Interviewer: The target is a GYD family protein, or possibly one domain of it, with this sequence: MPHYISLIRYTQQGAANIKESPKRLDAAKKAAKAAKGKVHSWFLTMGKYDAVIISEFPDDETAARFLLSTGAAGNVSTQTLKAFTEDEFRKIAGSL

The starting minibinder is: SRAEEAERELDEAFELLPEDFVFQFLPFFLAVMLSEAAKAPSRAERRRDRRRFRRSGRKAMRLLRRSRSVSPARKERILREVERLMRQ

The two are predicted to dock like this:
Amino acid sequence: MPHYISLIRYTQQGAANIKESPKRLDAAKKAAKAAKGKVHSWFLTMGKYDAVIISEFPDDETAARFLLSTGAAGNVSTQTLKAFTEDEFRKIAGSL
Amino acid sequence: SRAEEAERELDEAFELLPEDFVFQFLPFFLAVMLSEAAKAPSRAERRRDRRRFRRSGRKAMRLLRRSRSVSPARKERILREVERLMRQ
Repeated sequence: MPHYISLIRYTQQGAANIKESPKRLDAAKKAAKAAKGKVHSWFLTMGKYDAVIISEFPDDETAARFLLSTGAAGNVSTQTLKAFTEDEFRKIAGSL
Repeated sequence: SRAEEAERELDEAFELLPEDFVFQFLPFFLAVMLSEAAKAPSRAERRRDRRRFRRSGRKAMRLLRRSRSVSPARKERILREVERLMRQ
């Protein structure tokens, strides 16, 4: 199942309402599970980005809809990478 | 069914979490249910899961219309998206 790495910045609104962020994350996890996806890891980060999420979804369209939903309330902006696991990379490299 | 599982997650979310956070994802939950209903292996299962989608959408719209935790602008946006899904 495809993997995604999302780099997150809190907007001014998101930072002002940061205490709500854990419950918003819980709602996002329920939404991901409903779509047969999973939030594998969530990290608060220091520096250029405020959080990093590692997730799986069945396909890119589902992942895109999920990501747009996470930003819909205006608390975060996201940049997302479609990612391949080490095992997937080894298969790709091996077929060259 | 996968549509039934998605309905369960939405219902649990409303039970356990502040509703305005669940409403943020409401169009996403319903789009998943609609997609999974279309993938059901038999016509009977597809019809059953389509009814499930419509029931969940109507219930969620009633909750949203009554909600005091969601701004009028956000409520209108979410209702428009849900109504678009319900017409499919």

Designer: All the structures and effects here come from computed models assessed at the binding interface, not from measurements.

Interviewer: What does A6M in the binder do to binding?

Designer: It is predicted to weaken binding greatly, so the starting design remains the running best. A6, in the binder's first helix, rests against the target's A34. With methionine there, the model cannot place the binder reliably. Two alanines let helices approach closely, and the longer side chain probably has no room.

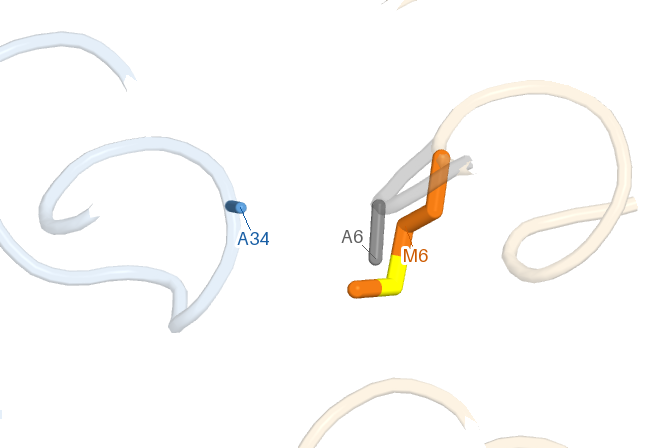
Position 6 in A6M near the target's A34, with the old side chain gray, the new one orange and target residues blue. These views use one predicted model apiece and draw its polar contacts as dashes; the text follows the consensus of the predictions, so the two can differ.

Interviewer: Does the binder bind the target better with E5I/E12L/F25M?

Designer: No, far worse in the prediction, and the mutant is dropped. In the first helix, E5 and E12 form salt bridges with the target's K36 and K30. In the second, F25 lies against the target's A27, A28, A31, F66, S69 and T70. The mutant has no dependable bound arrangement. It gives up both charge pairing and a broad aromatic surface, and the blame cannot be divided.

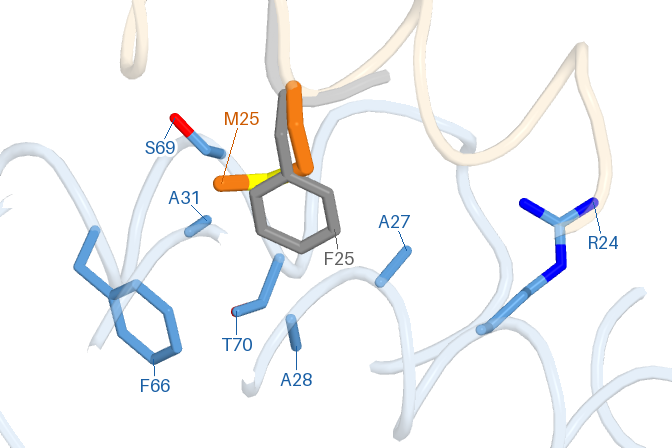
F25M, laid onto the earlier design's pose, with target residues A27, A28, A31, F66, S69 and T70.

Interviewer: Briefly: F28M and binding?

Designer: It severely impairs predicted binding and is not kept. From the binder's second helix, F28 reaches the target's A31, A35, T62, R65 and F66. Methionine retains only A31 and F66. Elsewhere, the binder's V32 picks up the target's A34, while its A13 loses the target's K30. A slim, flexible chain seems unable to cover the area the ring does.

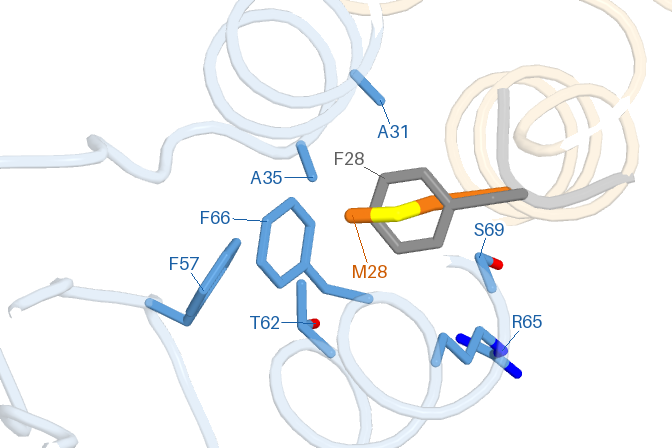
F28M beside the target's A31, A35, T62, R65 and F66.

Interviewer: What's the binding verdict on L17Y?

Designer: Unfavorable: weaker predicted binding, so leucine stays. L17, in the loop after the binder's first helix, touches the target's D26 and A27. Tyrosine keeps both and adds the target's K30. The contacts don't explain the decline, but they show that touching more of the target need not help.

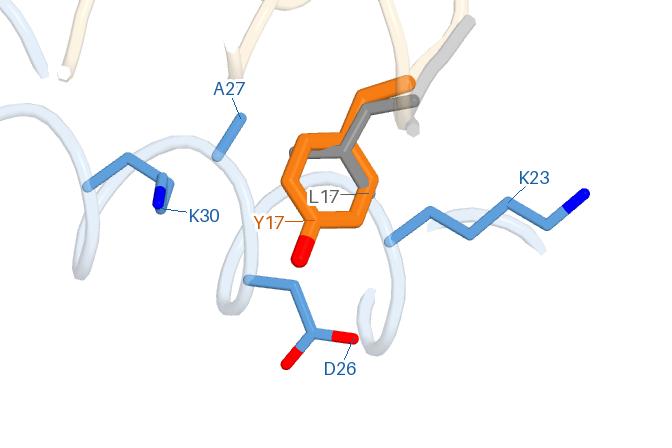
L17Y with the target's K23, D26, A27 and K30.

Interviewer: Rate F25Y: helps, hurts, or neutral?

Designer: It helps predicted binding, and this mutant becomes the running best. Tyrosine preserves the phenylalanine's contacts with the target's A27, A28, A31, F66, S69 and T70, and its hydroxyl adds a hydrogen bond to T70. The binder's E5 loses its salt bridge to the target's K36. The gain probably comes from supplying a polar partner for T70 while keeping the ring's fit.

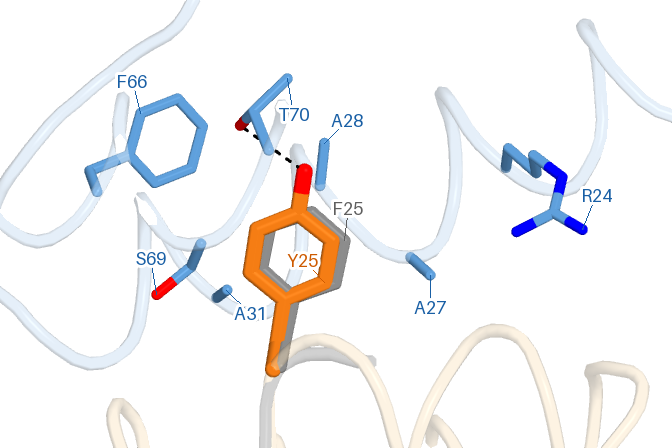
F25Y among the target's A27, A28, A31, F66, S69 and T70.

Interviewer: What does A13P/D20Y/F21Q do to binding?

Designer: It weakens predicted binding sharply, and the F25Y design stands. The binder's A13 touches the target's K30, its D20 grazes the target's R24, and its F21 lies along the target's E20, K23 and R24. The mutant cannot be positioned with confidence. Proline may disrupt the first helix, since it cannot donate a backbone hydrogen bond, but the mutations' effects are inseparable.

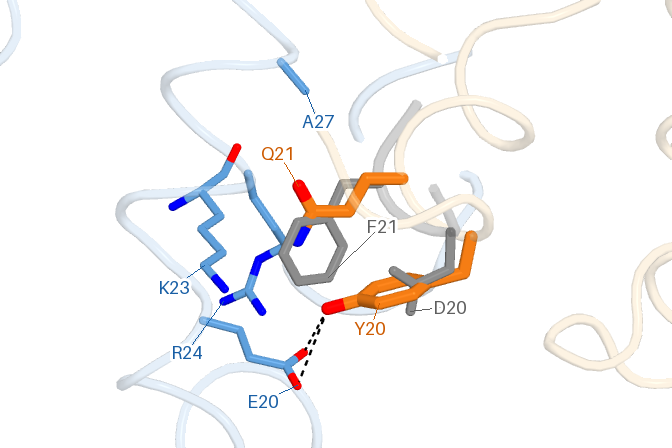
F21Q and D20Y near the target's E20, K23, R24 and A27.

Interviewer: Does the binder bind the target better with F21D?

Designer: No, predicted binding is about the same, and the running best keeps F21. Aspartate, early in the second helix, loses the ring's contacts with the target's E20 and K23 and touches only R24. The salt bridge from the binder's E5 to the target's K36 returns. The ring appears dispensable here, perhaps because an acid also suits this largely basic patch.

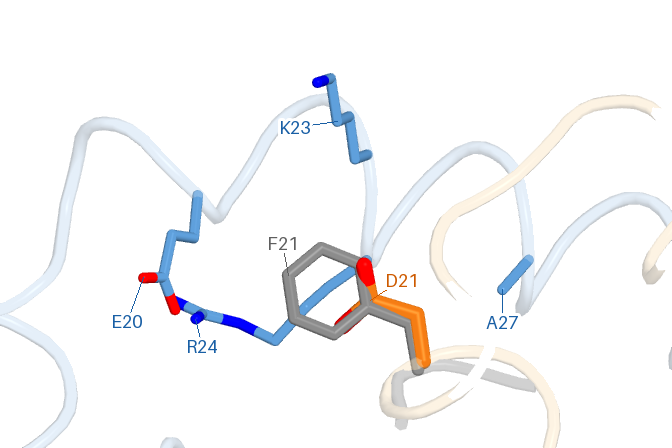
F21D beside the target's E20, K23, R24 and A27.

Interviewer: Briefly: V32Y and binding?

Designer: It badly impairs binding in the model, so valine stays. V32, in the binder's second helix, meets the target's A35. Tyrosine touches both A34 and A35, and the binder's E5 regains its pairing with the target's K36. Those additions don't account for the loss. Possibly the ring is too bulky to sit comfortably against these alanines.

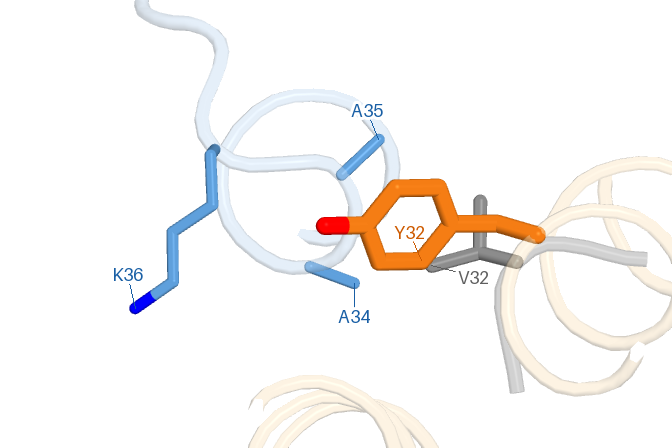
V32Y next to the target's A34, A35 and K36.

Interviewer: What's the binding verdict on Y25I?

Designer: Unfavorable: much weaker predicted binding, and tyrosine is retained. The binder's Y25 spans the target from A27, A28 and A31 across to F66, S69 and T70, hydrogen bonding to T70. With isoleucine, no trustworthy complex emerges. Being hydrophobic is apparently not enough, as the short, branched chain offers neither the ring's reach nor a hydroxyl.

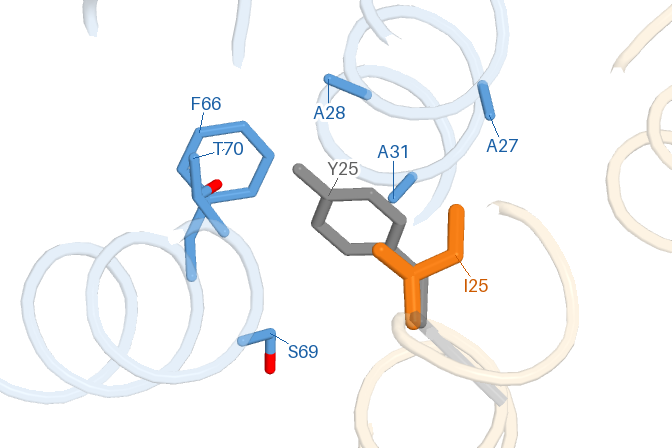
Y25I, overlaid on the earlier design's pose, with the target's A27, A28, A31, F66, S69 and T70.

Interviewer: Rate R2P/A6S/L17H: helps, hurts, or neutral?

Designer: It hurts predicted binding heavily, and none of it carries forward. The binder's R2 lies against the target's similarly charged K36, which proline only brushes. Serine 6 replaces alanine's nonpolar contact with a hydrogen bond to the backbone of the target's A34. Histidine 17 keeps the target's D26 and A27, adds K23, and hydrogen bonds to the backbone of K23 and A27. These bonds may not repay the cost of taking polar groups out of water, though no single mutation can be blamed.

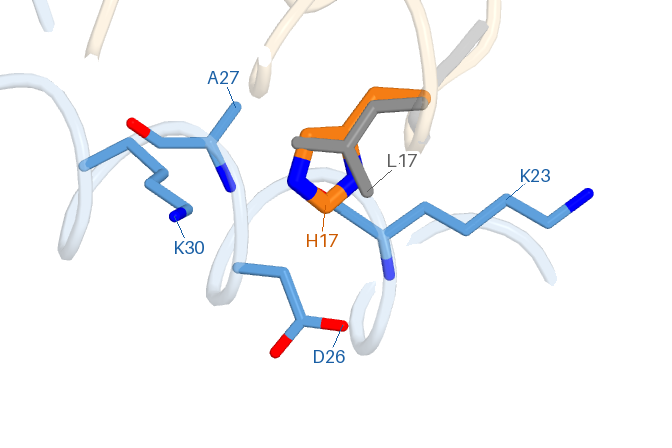
L17H with the target's K23, D26, A27 and K30.

Interviewer: What does R2H do to binding?

Designer: It strengthens predicted binding, making R2H/F25Y the running best. Arginine at the start of the binder's first helix puts a positive charge close to the target's K36. Histidine still touches that lysine but is mostly uncharged at neutral pH, so it probably relieves the repulsion while preserving the contact.

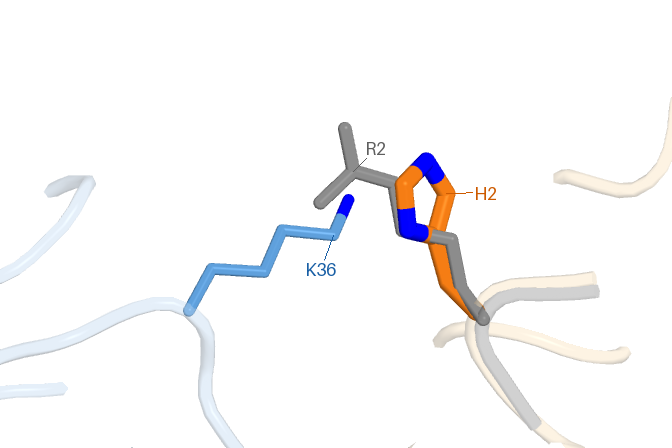
R2H beside the target's K36.

Interviewer: Does the binder bind the target better with E9F?

Designer: No, it is predicted to be much worse, and it is set aside. E9, in the binder's first helix, forms salt bridges with the target's K30 and K33 and leans against K33 and A34. Phenylalanine still touches K33 and A34 but has no contact with K30 and no charge to pair. The binder's Q24 also loses a hydrogen bond to the target's R24. The rigid ring may fit this spot too poorly to replace what glutamate offers.

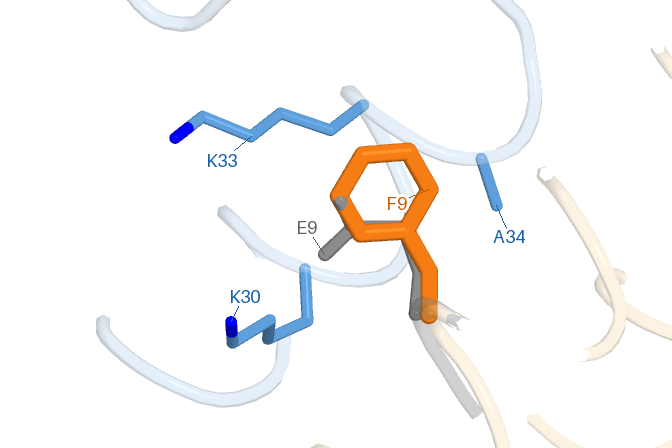
E9F with the target's K30, K33 and A34.

Interviewer: Briefly: P18K and binding?

Designer: It impairs predicted binding, so proline stays. P18, in the binder's loop, sits against the target's K23. Lysine loses that contact and only skims the target's E20. Proline may hold the loop in a useful shape, and a positive charge could be unwelcome near K23.

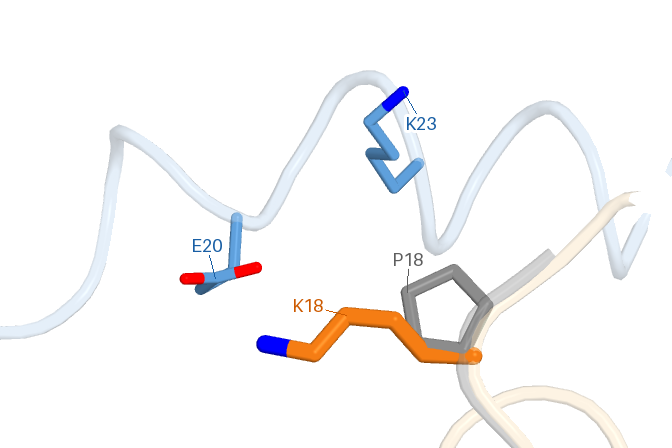
P18K near the target's E20 and K23.

Interviewer: What's the binding verdict on L17M/F21V/F29I?

Designer: Unfavorable: far weaker binding is expected, and the running best is unchanged. Methionine 17 adds the target's K30 to leucine's contacts with D26 and A27. Valine 21 keeps the target's R24, exchanging E20 and K23 for A27. In the second helix, F29 covers the target's K30, A31 and A34, whereas isoleucine misses K30. The binder's A13 also loses the target's K30, and its Q24 loses the hydrogen bond to the target's R24. Shrinking two rings may loosen the fit, but the individual costs are unclear.

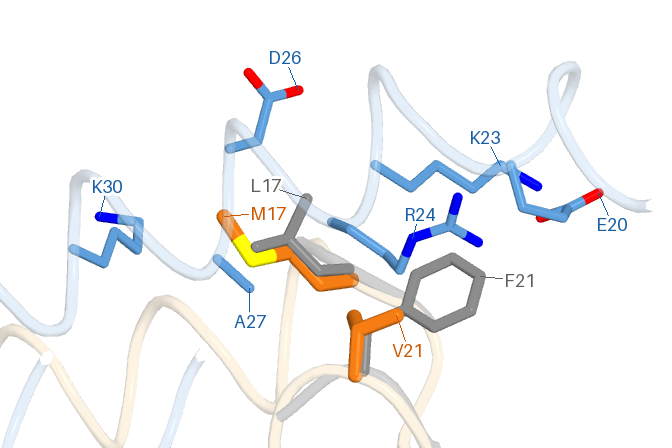
F21V and L17M with the target's E20, K23, R24, D26, A27 and K30.

Interviewer: Rate H2L/L17N/F21L: helps, hurts, or neutral?

Designer: It hurts a great deal in the prediction and is discarded. The binder's H2 contacts the target's K36, its L17 contacts D26 and A27, and its F21 contacts E20, K23 and R24. The model finds no convincing placement for the mutant. Since F21D is tolerated, losing that ring seems an insufficient explanation. A polar asparagine in place of L17 could contribute, but it is not tested alone.

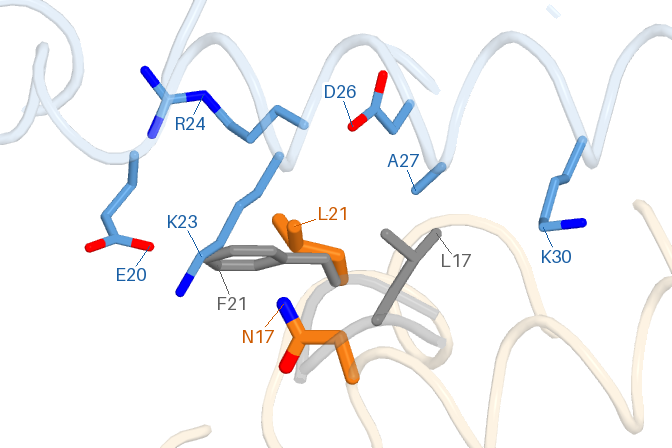
F21L and L17N near the target's E20, K23, R24, D26, A27 and K30.

Interviewer: What does E9I do to binding?

Designer: Nothing notable; predicted binding holds steady, and R2H/F25Y remains the running best. Isoleucine gives up the salt bridges but lies against the target's K30, K33 and A34. The binder's A6 loses the target's A34, and its Q24 loses the hydrogen bond to the target's R24. E9F sacrifices the same salt bridges and fares far worse, so shape seems to matter. Isoleucine may compensate by nestling against the hydrocarbon stems of both lysines.

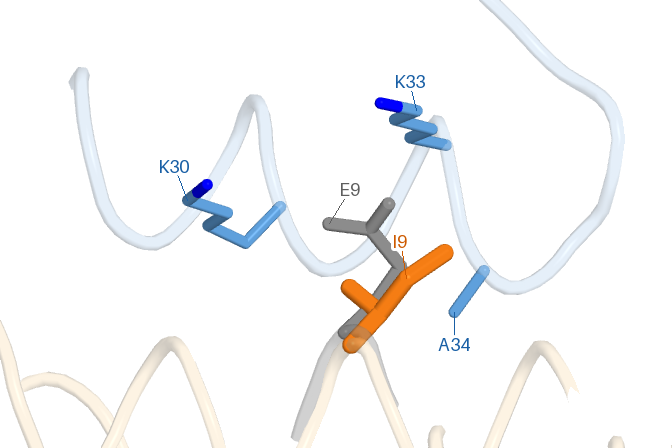
E9I beside the target's K30, K33 and A34.

Interviewer: Does the binder bind the target better with E9I/L16E/Q24D?

Designer: Yes, better as modelled, and these mutations join R2H and F25Y in the running best. Isoleucine 9 again trades salt bridges for nonpolar contact with the target's K30, K33 and A34. At the end of the first helix, L16 hardly reaches the target's K30, while glutamate forms a salt bridge with it. In the second helix, Q24 hydrogen bonds to the target's R24 and the backbone of S69 and T70. Aspartate exchanges those bonds for a salt bridge to R24 and still touches the target's A73.

Meanwhile, the binder's A6 loses the target's A34, and its R8 comes near the target's like-charged K33. Because E9I alone is neutral, the new acids plausibly supply the gain, though neither can be credited separately.

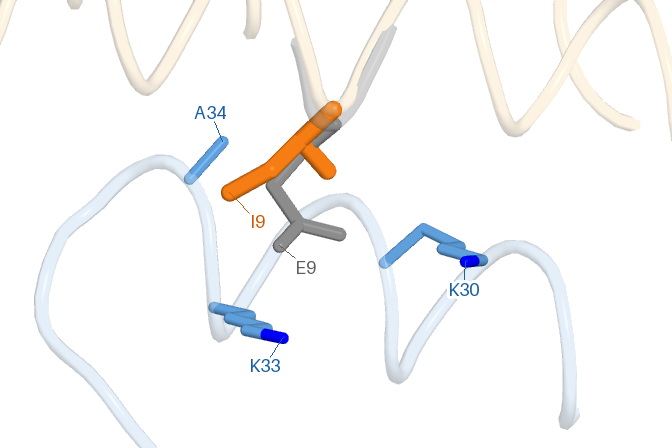
E9I, from the combined mutant, with the target's K30, K33 and A34.

Interviewer: Briefly: Y25T and binding?

Designer: It greatly impairs predicted binding, so Y25 stays. Threonine touches only the target's A27 and A31, losing A28, F66, S69 and T70 along with the hydrogen bond. The binder's F28 picks up the target's S69, which is evidently not enough. Threonine has a hydroxyl too, but it seems to take a ring to fill this site and carry that group to T70.

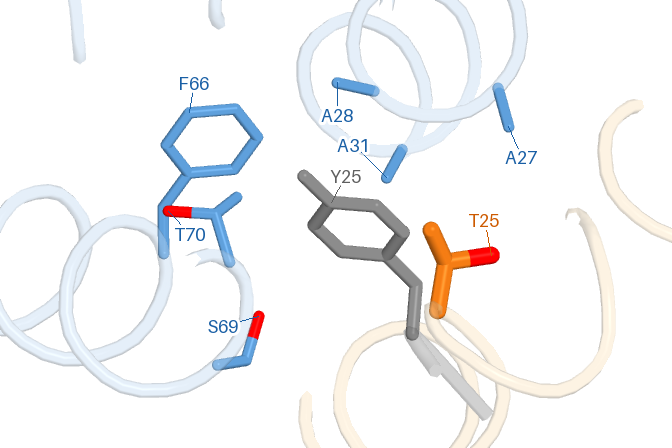
Y25T among the target's A27, A28, A31, F66, S69 and T70.

Interviewer: What's the binding verdict on A13L/Y25F/E36A?

Designer: Unfavorable: much weaker computed binding, and the mutant is dropped. Leucine 13 adds the target's A27 to alanine's contact with K30. Phenylalanine 25 loses the hydrogen bond to the target's T70 and the contact with F66. In the second helix, alanine removes the salt bridge from the binder's E36 to the target's K36, although the binder's E5 pairs with that lysine again.

The binder's L17 and F29 lose the target's D26 and K30 respectively, and its R8 is no longer close to the target's K33. Reversing F25Y probably costs something, but crowding at position 13 and the missing acid could also matter.

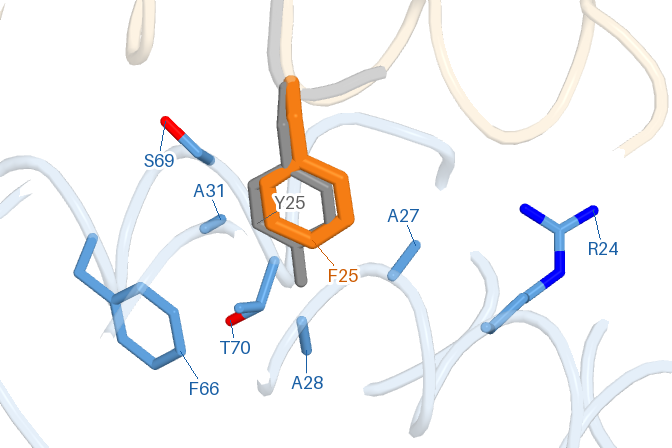
Y25F with the target's A27, A28, A31, F66, S69 and T70.

Interviewer: Which design is best overall?

Designer: R2H/E9I/L16E/Q24D/F25Y, which has a confidently modelled interface and is predicted to bind far better than the start. Its sequence is: SHAEEAERILDEAFEELPEDFVFDYLPFFLAVMLSEAAKAPSRAERRRDRRRFRRSGRKAMRLLRRSRSVSPARKERILREVERLMRQ

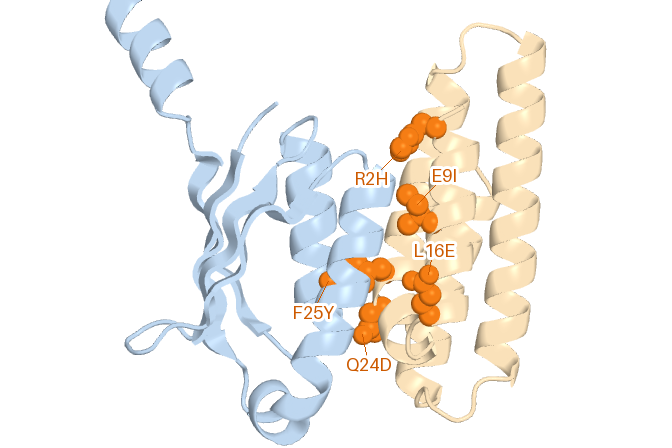
The whole final complex, with the target pale blue, the binder pale orange and side chains that differ from the start as orange spheres.

Interviewer: What does this target want from a binder?

Designer: The predictions favor an aromatic core on the binder's second helix, covering the target's alanine-rich surface and F66. Tyrosine does best at binder position 25, where it hydrogen bonds to the target's T70, and phenylalanine beats methionine at 28. F29 extends that core, though it is never changed alone.

Around the core, they favor acids facing the target's basic residues: E12 and E16 toward K30, D24 toward R24, and E36 toward K36. That support comes from contacts and combined mutants. Binder position 2 does better with histidine than arginine, position 9 accepts glutamate or isoleucine, and position 21 accepts phenylalanine or aspartate. The loop does best with L17 and P18.

They argue against shrinking the rings at 25 and 28, enlarging A6 or V32, putting a ring at 9 or 17, and bringing positive charge near the target's lysines. Extra contacts alone are a poor guide to predicted binding; size, shape and charge have to suit the site.